A leucine on one strand of the target, a bacterial YgiT-type zinc finger domain-containing protein, offered the binder both a backbone to pair with and a hydrophobic side chain to cover. The binder was a 66-residue minibinder. All structures and binding effects were computed rather than measured, and may be mistaken.

Target sequence: MKCDFCDNERVNIRKVSRTYGQGKDLLVIENIPVINCPECGEIYLTAETLHEIERIKSNRKTLAVTRFVEVANFGEENPPLAV

Starting binder sequence: GSYRRISFNEFKNILYKGIKAKLLIKDKNGDVIQLSSKMSKKEIEIIIPVIRRILDQGGAVYAMFN

In the starting model, the binder's second strand paired with that leucine, Leu45. The following loop lay against target Asp4 and Asp7, and the binder's second helix met the target helix bearing Ala47, Leu50 and His51. Each variant was built on the best design so far and compared with it.

For M39L, the model expected binding to fall. Binder Met39, in the loop, rested against target Ala47, and leucine did too. Nearby contacts shifted, however: binder Ser36 gained a backbone hydrogen bond to target Leu45 but stopped packing against Asp4, and binder Leu35 drew away from Leu45. The branched side chain may have fitted less easily than flexible methionine.

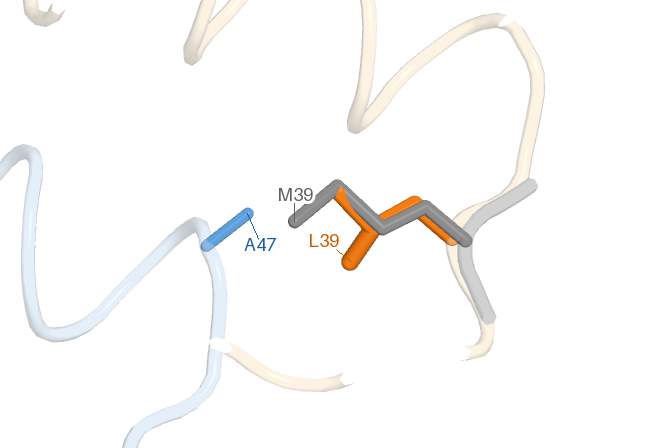
M39L beside target Ala47, with the old side chain in gray, the new one in orange and the target's residues in blue. In every panel, a dashed line is a polar contact in that particular model; the text follows the consensus of the predictions, so the two can differ.

Given M39T, the model expected diminished binding. No reliable pose emerged, so the new contacts could not be read. Threonine, shorter and more polar than methionine, was probably a poorer cover for the methyl group of target Ala47.

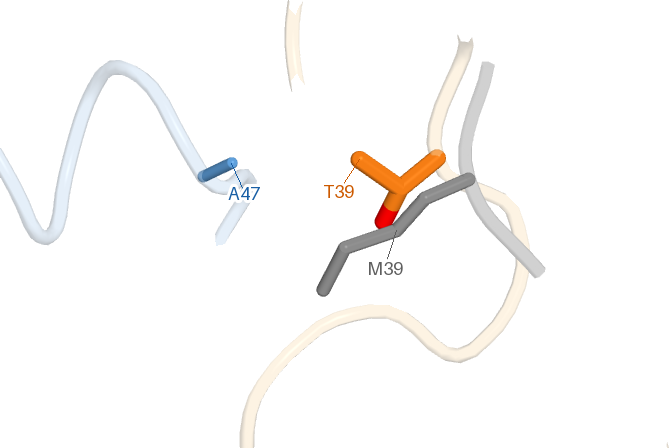
M39T shown with target Ala47.

Following M39V, the target was predicted to be bound less well. Valine made no lasting contact with the target, leaving Ala47 without this partner. Together, the three substitutions suggested that the position needed a long, unbranched side chain as well as hydrophobicity, and Met39 was retained.

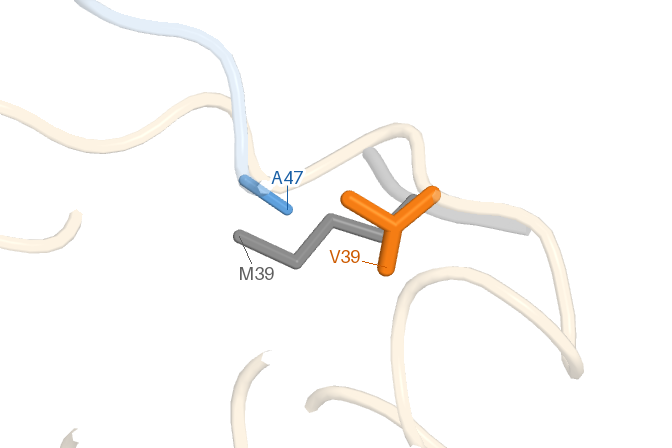
M39V shown with target Ala47.

S36H was a large predicted setback. Binder Ser36, at the start of the loop, had hydrogen-bonded to target Asp4 and nestled against Asp4 and Tyr44. The histidine variant could not be placed with confidence, and its ring may have been too bulky for that space.

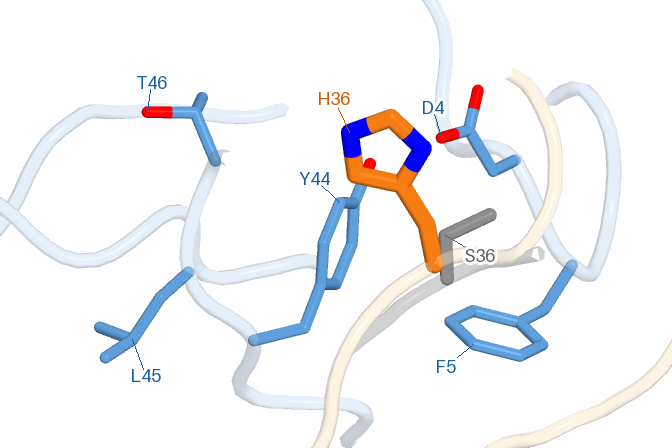
S36H among target Asp4, Phe5, Tyr44, Leu45 and Thr46.

For K22I, binding was expected to weaken. Binder Lys22, on the first strand, had lain against target Phe5 and formed a salt bridge with Glu42. The variant's pose was uncertain, but isoleucine cannot pair with a carboxylate, which plausibly accounted for the loss.

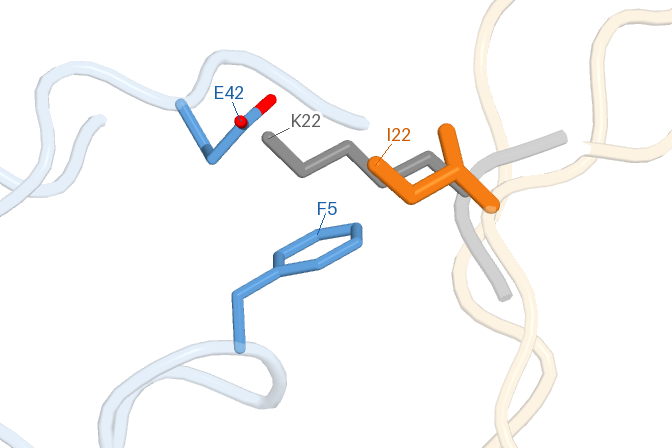
K22I with target Phe5 and Glu42.

Given I47H, the model expected greatly diminished binding. Binder Ile47, on the second helix, had sat against target Ala47 and Leu50. No dependable arrangement was found with histidine, whose flat, polar ring presumably suited this aliphatic patch poorly.

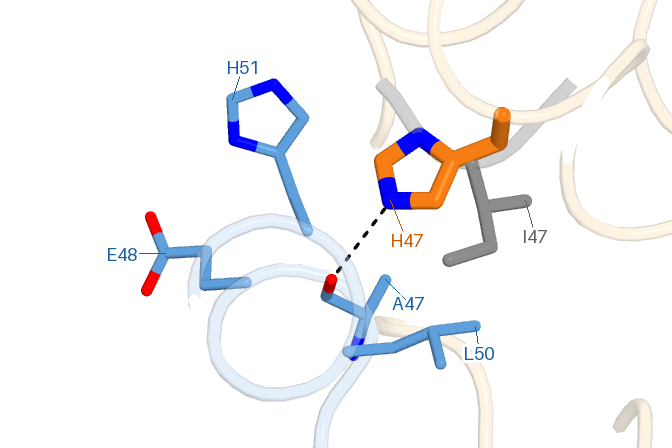
I47H facing target Ala47, Glu48, Leu50 and His51.

Following R53L, the target was predicted to be bound about as well as before. Arginine and leucine alike only grazed target Ser58 from the second helix, consistent with a peripheral position. A new contact between binder Ile25 and target Leu50 brought no evident benefit, and the starting design remained the best so far.

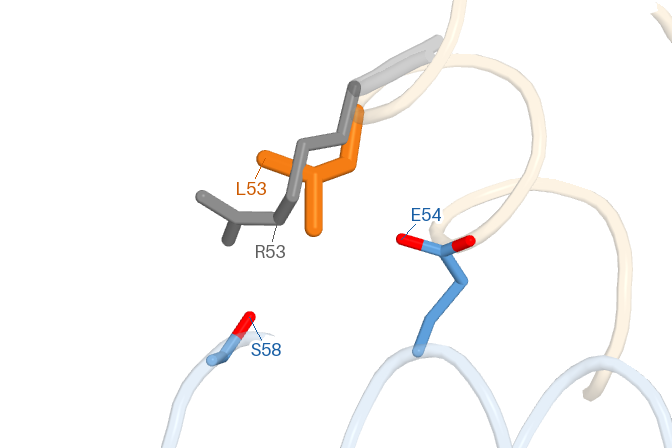
R53L near target Glu54 and Ser58.

E43Q was a predicted improvement. Binder Glu43, on the second helix, had touched target Ala47 while holding its negative charge close to target Glu48. Glutamine kept the Ala47 contact, and it both packed against and hydrogen-bonded to Glu48. A neutral amide of similar size thus appeared to turn a repulsion into an attraction. The substitution was carried forward.

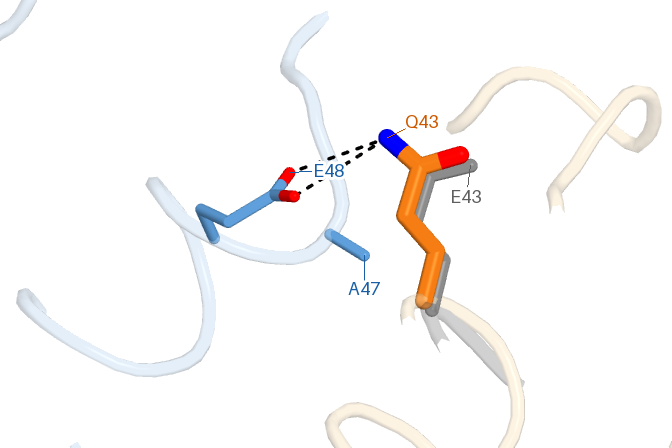
E43Q with target Ala47 and Glu48.

For K38Q, the model expected binding to hold. Binder Lys38, in the loop, had touched target Asp4 and formed a salt bridge with Asp7, but also lay near the like charge of target Lys2. Glutamine kept only the Asp4 contact. Losing an attraction and a repulsion together may have evened out, and Lys38 stayed.

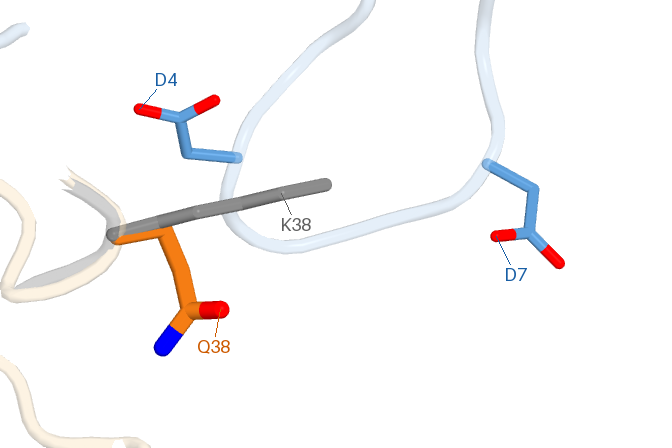
K38Q with target Asp4 and Asp7.

Given S36A, the model expected improved binding. Alanine gave up serine's hydrogen bond to target Asp4, stayed against Tyr44 and formed a backbone hydrogen bond with Leu45. The backbones of binder Ser37 and Lys38 now bonded to Asp4, although binder Gln43 lost contact with target Ala47. Read alongside S36H, this suggested a tight space in which a very small side chain let the loop settle. Ala36 joined Gln43 in the best design so far.

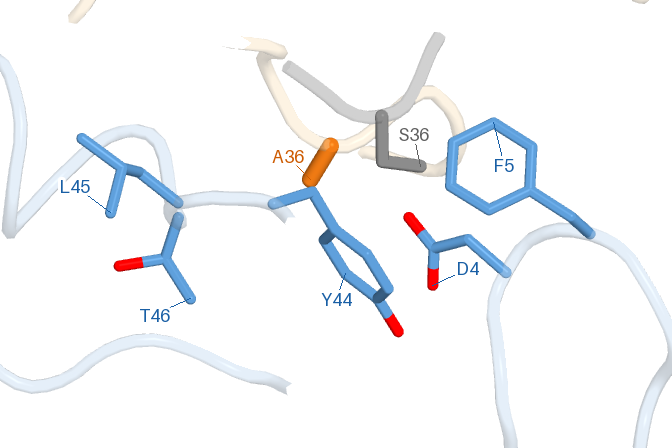
S36A among target Asp4, Phe5, Tyr44, Leu45 and Thr46.

Following I46N, the target was predicted to be bound far less well. Binder Ile46, on the second helix, had leaned on target His51, which asparagine scarcely reached. Binder Ile47 picked up a contact with His51, but binder Ile25 and Val50 both parted from target Leu50. The polar replacement probably loosened the hydrophobic packing between the helices.

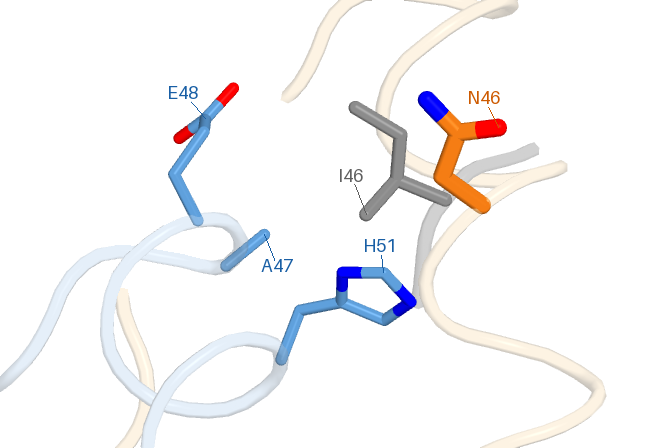
I46N near target Ala47, Glu48 and His51.

I33D was a computed gain. Binder Ile33, on the second strand, had contacted target Leu45 and Leu50. Aspartate kept the Leu45 contact, formed a salt bridge with target Arg18 and hydrogen-bonded to Tyr20. Binder Asn29 and Asp31 also engaged target Gly21. The position had looked hydrophobic, but a cation and a hydroxyl lay within reach, and pairing with them seemingly outweighed the lost packing. Asp33 was carried forward.

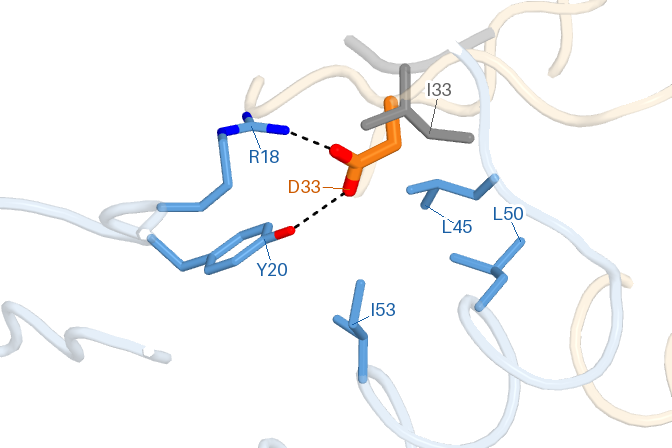
I33D among target Arg18, Tyr20, Leu45, Leu50 and Ile53.

For Q34V, binding was expected to stay about level. Binder Gln34, on the second strand, had packed against target Phe5 and Tyr44 and hydrogen-bonded to Glu42 and the Ile43 backbone. Valine kept only the Tyr44 contact and the backbone pairing with Leu45, and the binder's loop also lost backbone hydrogen bonds. Valine's preference for strands and new packing nearby, including binder Leu35 on target Leu45, may have compensated, though the contacts did not fully explain the tie. Gln34 was kept.

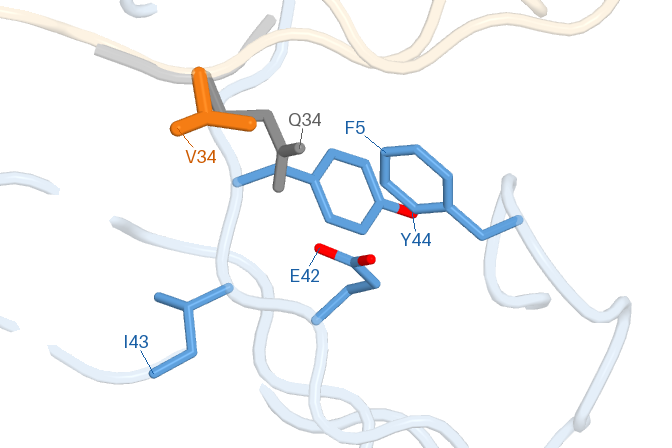
Q34V with target Phe5, Glu42, Ile43 and Tyr44.

Given D31N, the model expected weaker binding. Binder Asp31, on the second strand, had rested on target Tyr20 and hydrogen-bonded to the Gly21 backbone. Asparagine stayed on Tyr20 but lost that bond, and the hydrogen bonds from binder Val32 to target Arg18 and from binder Asp33 to Tyr20 went too. The carboxylate, a stronger acceptor than the amide, may have anchored this end of the strand.

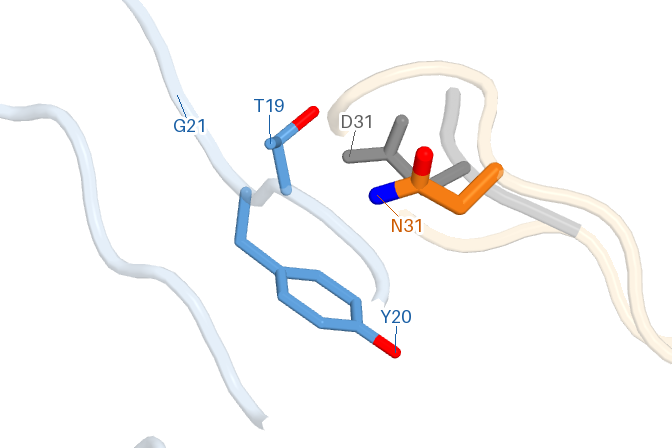
D31N beside target Thr19, Tyr20 and Gly21.

Following D31L, the target was predicted to be bound less well than by the best design so far. Leucine touched target Arg18 and Tyr20, but its side chain could not hydrogen-bond to Gly21, and binder Asp33 lost its hold on Tyr20. As with asparagine, packing apparently did not replace the polar anchor.

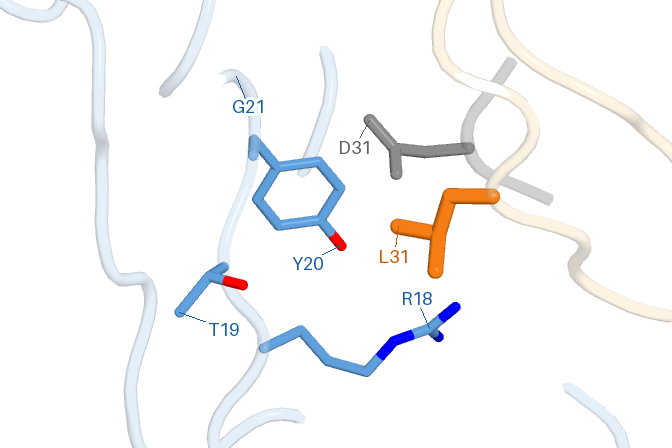
D31L beside target Arg18, Thr19, Tyr20 and Gly21.

K38N was predicted to be a neutral change. Asparagine touched and hydrogen-bonded to target Asp4 but lacked lysine's salt bridge with Asp7. Binder Ala36 and Ser37 lost backbone hydrogen bonds, while Leu35 and Ala36 gained packing. Like K38Q, the variant suggested that the salt bridge added little overall, and it was not carried forward.

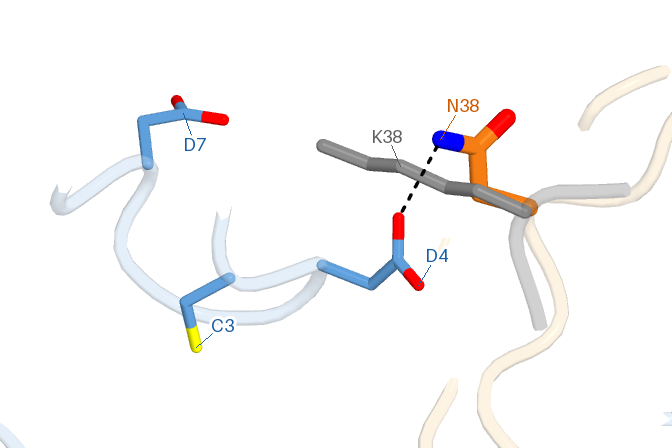
K38N with target Cys3, Asp4 and Asp7.

The best design overall was I33D+S36A+E43Q, which was predicted to bind far better than the starting design and had a confidently modelled interface.

Final binder sequence: GSYRRISFNEFKNILYKGIKAKLLIKDKNGDVDQLASKMSKKQIEIIIPVIRRILDQGGAVYAMFN

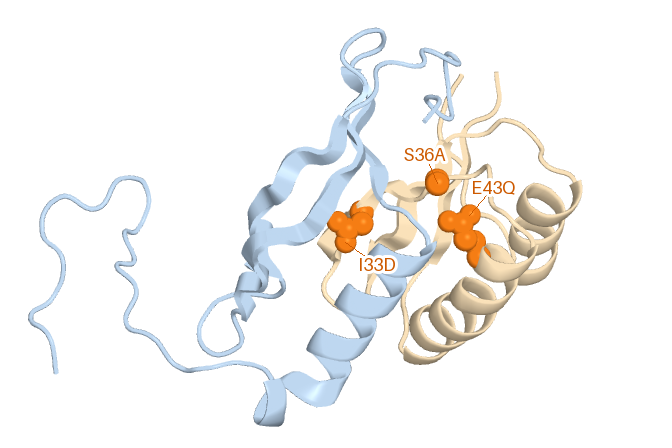
The whole final complex, with the target in pale blue, the binder in pale orange and the side chains of I33D+S36A+E43Q as orange spheres.

Against this target, the predictions favored a binder that paired its backbone with target Leu45, with polar anchors along the strand and hydrophobic packing along the helix. On the strand, they favored aspartate at binder position 31 for the target Gly21 backbone, and at 33 for target Arg18 and Tyr20. Lysine was preferred at position 22, opposite target Glu42. The loop did best with a small alanine at 36, against target Tyr44, and a long, flexible methionine at 39, over Ala47. The helix did best with isoleucines at 46 and 47, covering target Ala47, Leu50 and His51, and a neutral hydrogen-bonding glutamine at 43.

Binder positions 34, 38 and 53 tolerated the substitutions tried. The largest predicted penalties came from bulk at 36 and polar side chains at 46 or 47. The predictions also disfavored a negative charge beside target Glu48, shorter or branched residues at 39, and removal of the charge at 22 or 31.